The target is (R)-mandelonitrile lyase.

Target sequence: MWASNGDINASGGLVTFEPGARSAWHTHPYGQYLMVTSGVGLIQEWGKPIREIHPGDVVWCPPDVKHWHGASPATAMTHLAVTGTVDGKNAEWLEKVTDDQYNDR

Starting binder sequence: MQVVEFEASNGYRYVLTTDAPERERVVLRAFLQVLANLLEEGEKEEMLLLVRFFIRAQARKGKHAILEVYDKDGNVKASISKDKEYIKDLQ

Here is the predicted structure of the unmutated complex.
Amino acid sequence: MWASNGDINASGGLVTFEPGARSAWHTHPYGQYLMVTSGVGLIQEWGKPIREIHPGDVVWCPPDVKHWHGASPATAMTHLAVTGTVDGKNAEWLEKVTDDQYNDR
Amino acid sequence: MQVVEFEASNGYRYVLTTDAPERERVVLRAFLQVLANLLEEGEKEEMLLLVRFFIRAQARKGKHAILEVYDKDGNVKASISKDKEYIKDLQ
């Protein structure tokens, strides 16, 4: 995993979600790109329907938009996450995504 | 069009010319840093895969993207776009 150097920087890493696993609801104050490399992922912005994401997809997660992402129930999913970081802050983690929310598709 | 640049500690310069909006600049520069780290770690094929993913995704949105990599002496080591790739002694 690559860390920021302390100016206006970002961090990056490959993340794998097991089938059915997902992040909490969260925001990125400086934005994030997700680049799916394998599997089938799910992503949802607050107030919008869940979308599938597939290998080769690049998703821009805009600043201050509450969202979550994870794997589908059937497959694992791997993506690169490149997240904007200023002063060591790159995310605000909120509540967990409930089973009802995750399955609302 | 904008140009986003990152210079690695070994003197290599990563230059991305793209239609992506200015608000994405910080994260795009971070993307270049990730590519540099991958190349320096010997993960050239993973680095190239991610570049191609990014360029193809921009093209699907009708946006242009060209990545260029220069060594410390200014020699072009890579020039990658949707339609053309030039790669010579990258790493």

Every structure and outcome described here comes from computation, not from experiment.

## Variant 1: p.Glu24Gln and p.Val34Leu

With p.Glu24Gln and p.Val34Leu, both in helix 1, the binder is superior by the score to the starting design and becomes the baseline. Gln24 drops glutamate's charge but keeps its hydrogen bond to target Tyr33 and its packing against Tyr33 and Trp60. Binder residue 34 trades target Leu80 for Trp2, and binder Gln33 gains a hydrogen bond to the backbone of target Ala10. Neither substitution can be credited alone.

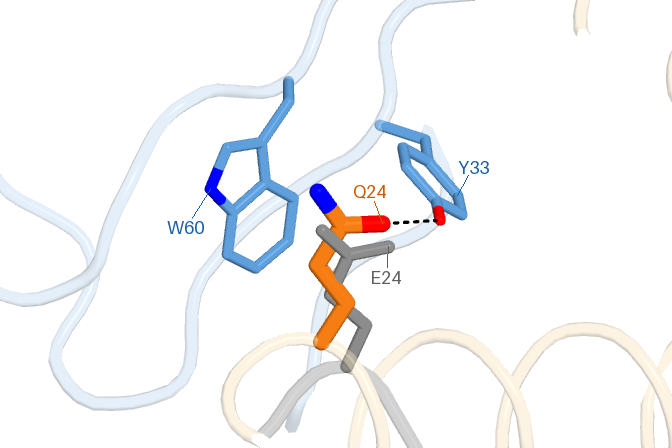
Close-up of p.Glu24Gln, with the old side chain gray, the new one orange, and target Tyr33 and Trp60 blue. The close-ups each come from a single predicted structure, whose polar contacts are dashed; the description keeps to bonds found in a majority of the models.

## Variant 2: p.Phe53His

In helix 2, p.Phe53His is far inferior to the baseline by the score. Binder Phe53 lies against target Met35, Val36 and Gly56 through Val58, whereas the histidine variant cannot be placed reliably. A smaller, more polar ring probably covers this partly hydrophobic patch poorly.

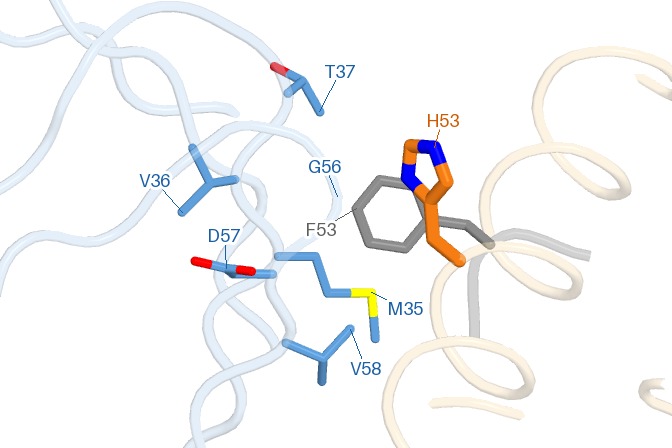
The p.Phe53His site, with target Met35 through Thr37 and Gly56 through Val58.

## Variant 3: p.Arg23Ala and p.Leu34Phe

The helix 1 pair p.Arg23Ala and p.Leu34Phe is inferior by the score. Binder residue 23 only grazes the target in either form, while residue 34 leaves target Trp2 for Gly12 and Leu80. Binder Phe53 also loses target Met35 and Val58, suggesting that changes in one helix can disturb the other's fit.

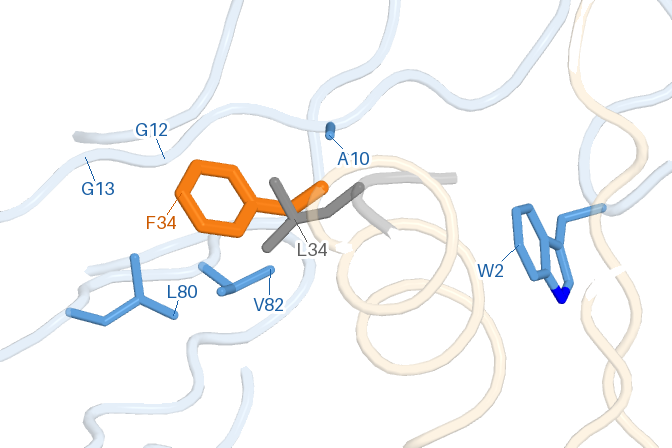
View of p.Leu34Phe among target residues including Trp2, Gly12 and Leu80.

## Variant 4: p.Gln24Phe

By the score, p.Gln24Phe is far inferior, and its predicted placement is uncertain. Phenylalanine might seem a good partner for target Tyr33 and Trp60, but it is bulkier than glutamine and cannot hydrogen-bond to Tyr33. Either difference could be responsible.

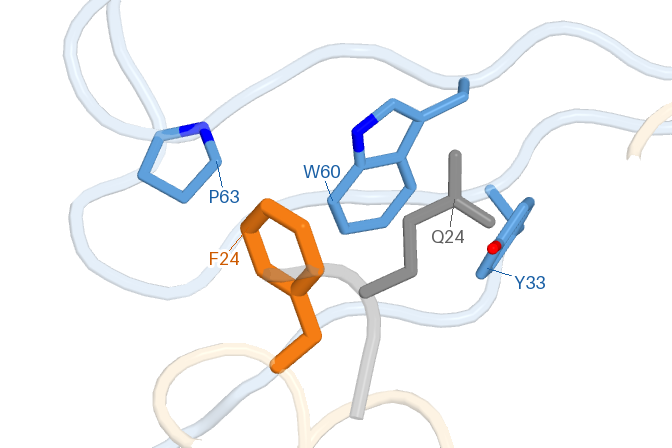
The p.Gln24Phe substitution beside target Tyr33, Trp60 and Pro63.

## Variant 5: p.Leu50Phe

The helix 2 substitution p.Leu50Phe is far superior by the score and joins the baseline. Leucine packs against target Leu80, while phenylalanine also reaches Met35 and Thr37. The broad ring plausibly buries more of these target strands. Elsewhere, binder Val26 gains target Gly84 and binder Phe54 gains target Met35, although binder Gln33 and Lys61 lose their hydrogen bonds to the target backbone.

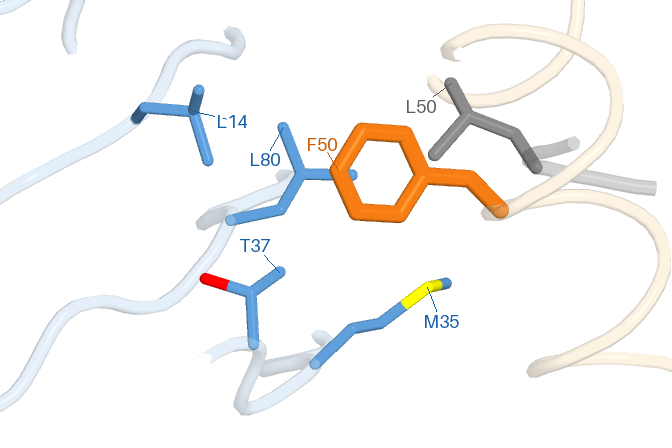
View of p.Leu50Phe with target Leu14, Met35, Thr37 and Leu80.

## Variant 6: p.Gln24Tyr and p.Phe54Val

Combining p.Gln24Tyr with p.Phe54Val gives a variant that is far inferior by the score, with no dependable model of the complex. Tyrosine replaces the slim amide bonded to target Tyr33, and valine removes a helix 2 ring that rests on target Tyr33 and Met35. Crowding at one site or lost packing at the other could explain this.

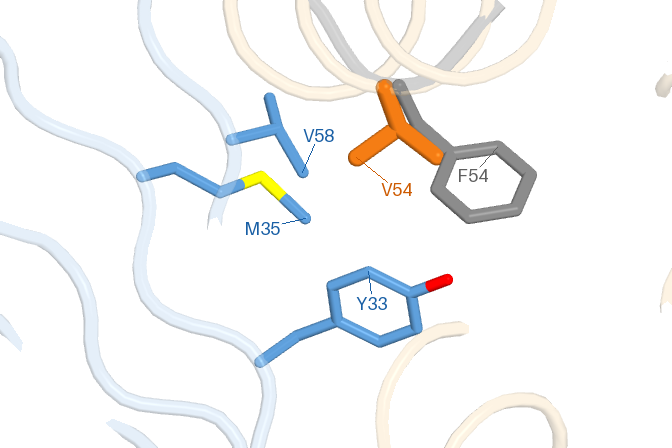
The p.Phe54Val site, overlaid on the baseline pose, with target Tyr33, Met35 and Val58.

## Variant 7: p.Phe31Lys and p.Ala57Lys

Together, p.Phe31Lys and p.Ala57Lys are far inferior by the score and leave the binder's position unresolved. In the baseline, Phe31 of helix 1 covers target Met35 and Val82, and Ala57 of helix 2 meets target Val58. Burying a charge at either nonpolar site is likely to be costly.

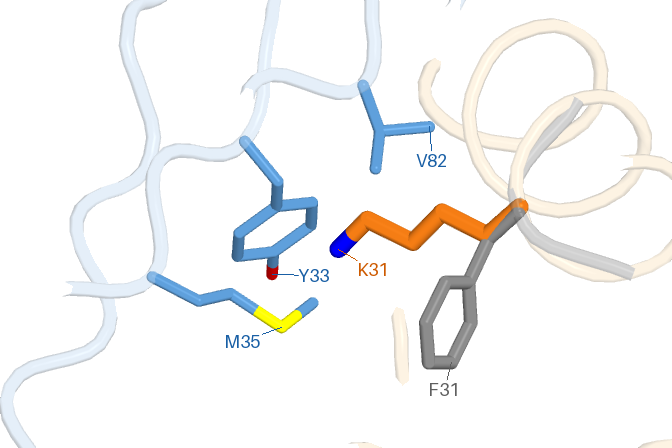
The p.Phe31Lys site, superimposed on the baseline pose, with target Tyr33, Met35 and Val82.

## Variant 8: p.Ala57Pro

The single substitution p.Ala57Pro is inferior by the score. Alanine's contact with target Val58 disappears, and proline finds no lasting partner. The binder shifts, and its Val26 loses target Tyr30 and Gly84. Proline lacks the backbone NH that a helix uses for hydrogen bonding, so distortion of helix 2 is a reasonable inference.

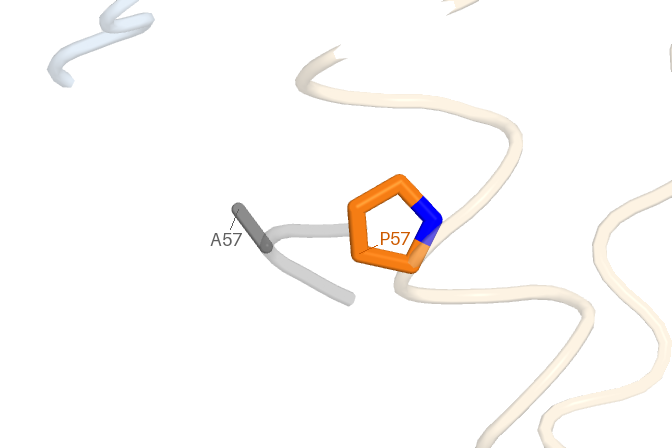
View of p.Ala57Pro, with the old binder overlaid on the new pose and no target residue near enough to draw.

## Variant 9: p.Gln24Tyr and p.Ala57Leu

Pairing p.Gln24Tyr with p.Ala57Leu is far inferior by the score, and no trustworthy arrangement emerges. Leucine may be too large for alanine's place against target Val58. However, this variant shares the tyrosine with variant 6, so disruption at target Tyr33 and Trp60 could account for both results.

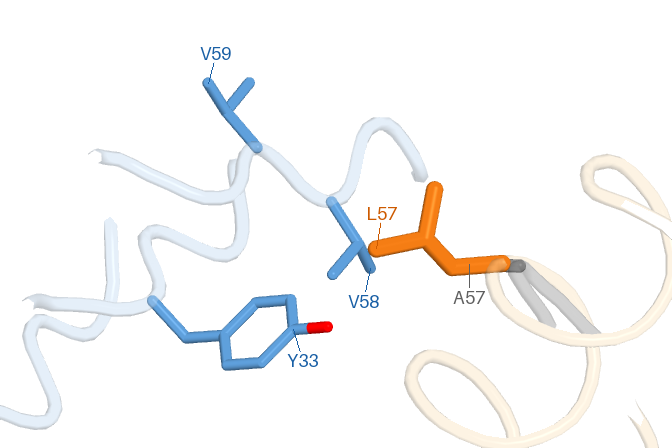
The p.Ala57Leu site, placed on the baseline pose, with target Tyr33, Val58 and Val59.

## Variant 10: p.Val26Ile

In helix 1, p.Val26Ile proves inferior by the score. Isoleucine keeps valine's contacts with target loop residues Tyr30 and Gly84 and adds Val86, but binder Phe50 loses target Thr37. The local gain may be outweighed by poorer seating of helix 2.

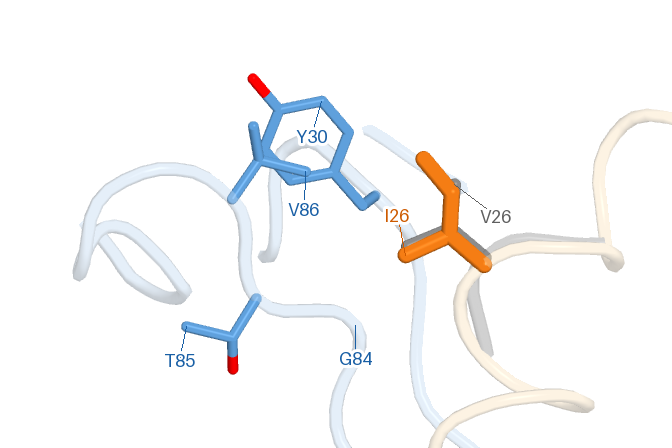
Close-up of p.Val26Ile with target Tyr30, Gly84, Thr85 and Val86.

## Variant 11: p.Gln24Leu and p.Ala30Thr

A binder carrying p.Gln24Leu and p.Ala30Thr is far inferior by the score and has no well-defined placement. Leucine cannot reproduce glutamine's hydrogen bond to target Tyr33. Threonine adds a branched side chain in helix 1 where alanine just brushes target Val82 and Thr83. Their effects cannot be separated.

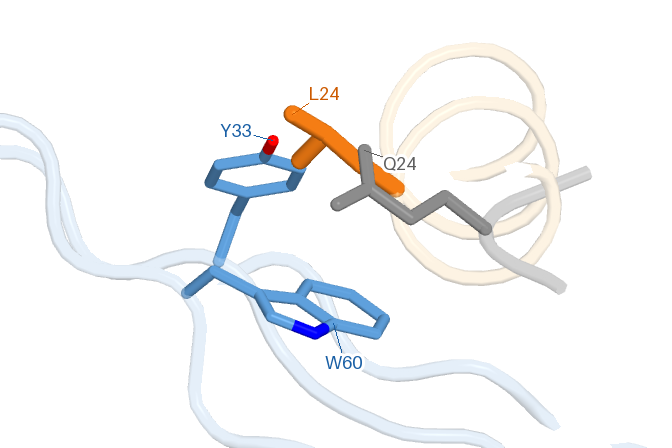
The p.Gln24Leu site, overlaid on the baseline pose, with target Tyr33 and Trp60.

## Variant 12: p.Arg23Tyr and p.Phe50Gln

By the score, p.Arg23Tyr with p.Phe50Gln is far inferior, and the modelled complex is unreliable. Binder Arg23 only skims the target, whereas binder Phe50 spans target Met35, Thr37 and Leu80. Exchanging that ring for a polar amide is the likelier cause, although the tyrosine may contribute.

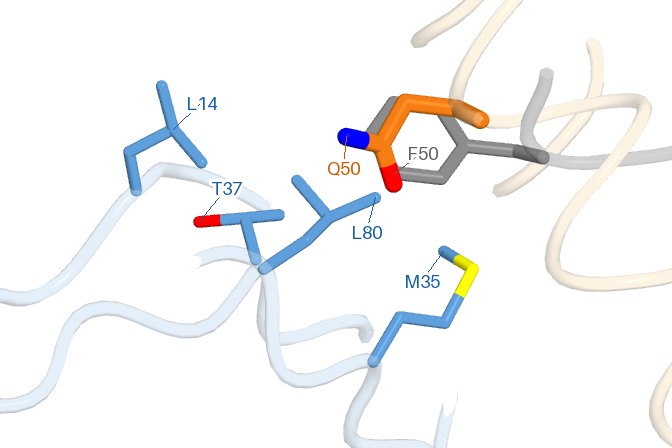
The p.Phe50Gln substitution with target Leu14, Met35, Thr37 and Leu80.

## Variant 13: p.Val27Thr and p.Leu38Phe

The helix 1 substitutions p.Val27Thr and p.Leu38Phe are together superior by the score, and both enter the baseline. Binder Val27 packs against target Gly31, Gln32, Tyr33, Trp60 and Val82. Threonine, similar in shape but bearing a hydroxyl, keeps much of that packing and hydrogen-bonds to the target backbone at Tyr30, Gly31 and Gly84. Binder Phe38 reaches target Leu80, where leucine had no consistent contact, and binder Leu34 gains target Val82. The benefit could come from either substitution or both.

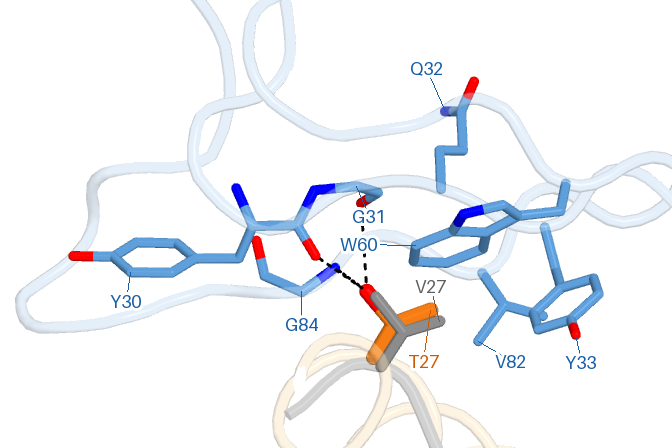
View of p.Val27Thr with target Tyr30 through Tyr33, Trp60, Val82 and Gly84.

## Variant 14: p.Ala30Ile and p.Phe38Tyr

With p.Ala30Ile and p.Phe38Tyr, the design is far inferior by the score and its orientation is in doubt. Isoleucine may not fit where alanine lightly touches target Val82 through Gly84. Alternatively, tyrosine's hydroxyl may be poorly tolerated where phenylalanine meets the nonpolar target Leu80.

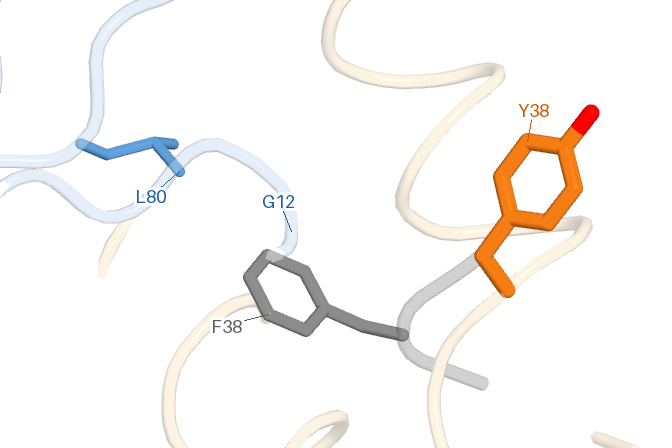
The p.Phe38Tyr site, superimposed on the baseline pose, with target Gly12 and Leu80.

## Variant 15: p.Gln24Glu and p.Thr27Glu

Introducing p.Gln24Glu and p.Thr27Glu makes the binder far inferior by the score, with no credible placement. Binder Glu24 hydrogen-bonds to target Tyr33 in the starting design, so suspicion falls mainly on position 27. There, a long, charged side chain probably cannot match threonine's close fit against the target backbone.

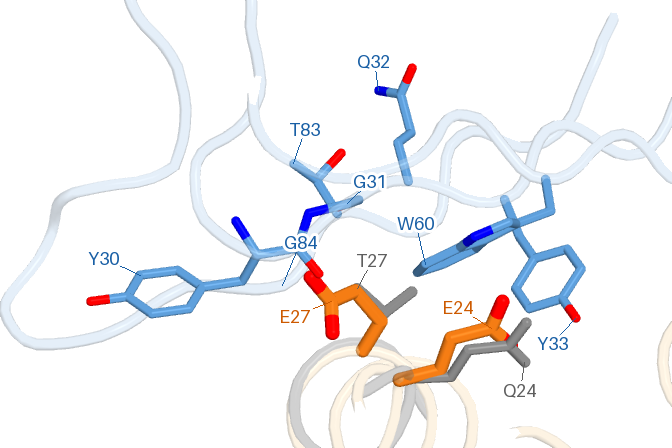
Both p.Thr27Glu and p.Gln24Glu, overlaid on the baseline pose, with target residues including Tyr30, Tyr33, Trp60 and Gly84.

## Variant 16: p.Gln24Ala

On its own, p.Gln24Ala is far inferior by the score. Alanine keeps neither the hydrogen bond to target Tyr33 nor the packing against Tyr33 and Trp60. The binder moves, and its Val26, Leu34 and Phe38 lose target Val86, Val82 and Leu80, respectively. This suggests that Gln24 helps position the whole of helix 1.

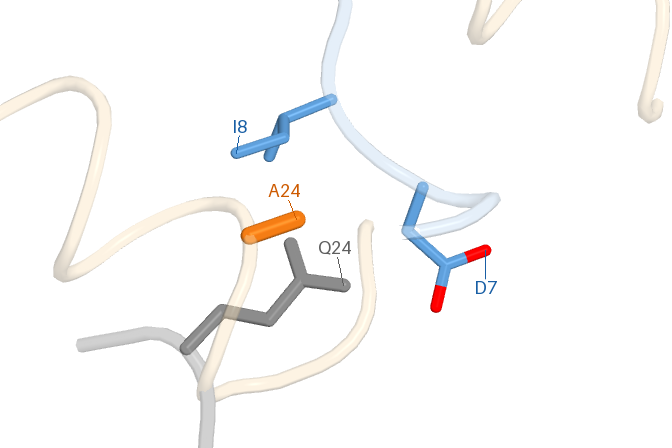
View of p.Gln24Ala, with the old binder laid over the new pose, beside target Asp7 and Ile8.

## Variant 17: p.Arg23Asp and p.Phe54Leu

The combination of p.Arg23Asp and p.Phe54Leu is far inferior by the score. Binder residue 23 reverses charge but keeps its glancing contacts with target Tyr30, Trp60 and Pro63. Binder Leu54 retains target Tyr33 and loses Met35. That loss may matter, though the contacts alone do not clearly explain so large a decline.

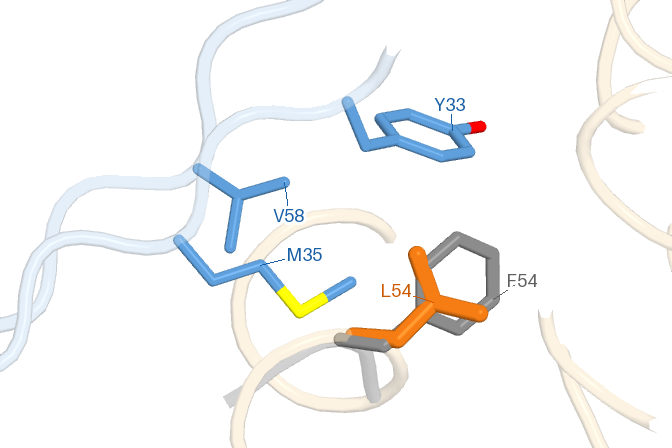
Close-up of p.Phe54Leu with target Tyr33, Met35 and Val58.

## What the predictions favor

The best design is variant 13, which is far superior to the start by the score and has a confidently predicted interface. It carries p.Glu24Gln, p.Val27Thr, p.Val34Leu, p.Leu38Phe and p.Leu50Phe.

Final binder sequence: MQVVEFEASNGYRYVLTTDAPERQRVTLRAFLQLLANFLEEGEKEEMLLFVRFFIRAQARKGKHAILEVYDKDGNVKASISKDKEYIKDLQ

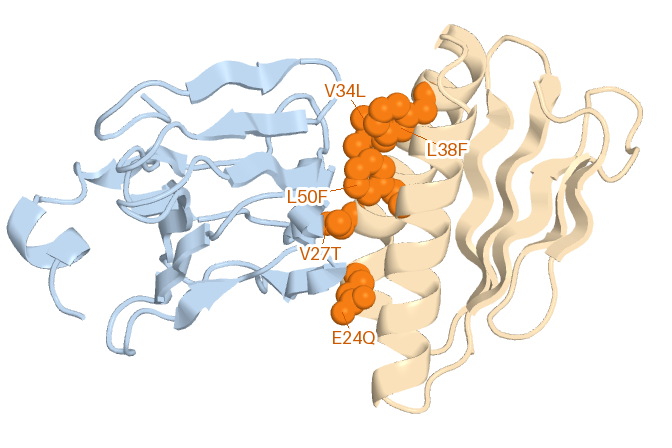
The final complex, with the target pale blue, the binder pale orange, and side chains that differ from the start as orange spheres.

The predictions favor broad hydrophobic coverage of the target's strands. Binder Phe31, Phe50, Phe53 and Phe54 gather around target Met35, and Phe50 has the clearest individual benefit. Binder Leu28, Leu34 and Phe38 extend the coverage to target Tyr33, Val82 and Leu80, respectively.

Beside this patch, they favor neutral polar side chains that both pack and hydrogen-bond: binder Gln24 at target Tyr33 and Trp60, and binder Thr27 against the target's loop backbone, although Thr27 is introduced only together with Phe38. Compact side chains appear to suit binder positions 26, 30 and 57.

On the binder, single substitutions argue against phenylalanine or alanine at 24, isoleucine at 26, histidine at 53 and proline at 57. Paired substitutions argue, less directly, against charge at 27, 31 or 57, extra bulk at 30, tyrosine at 38, and loss of the rings at 50 and 54.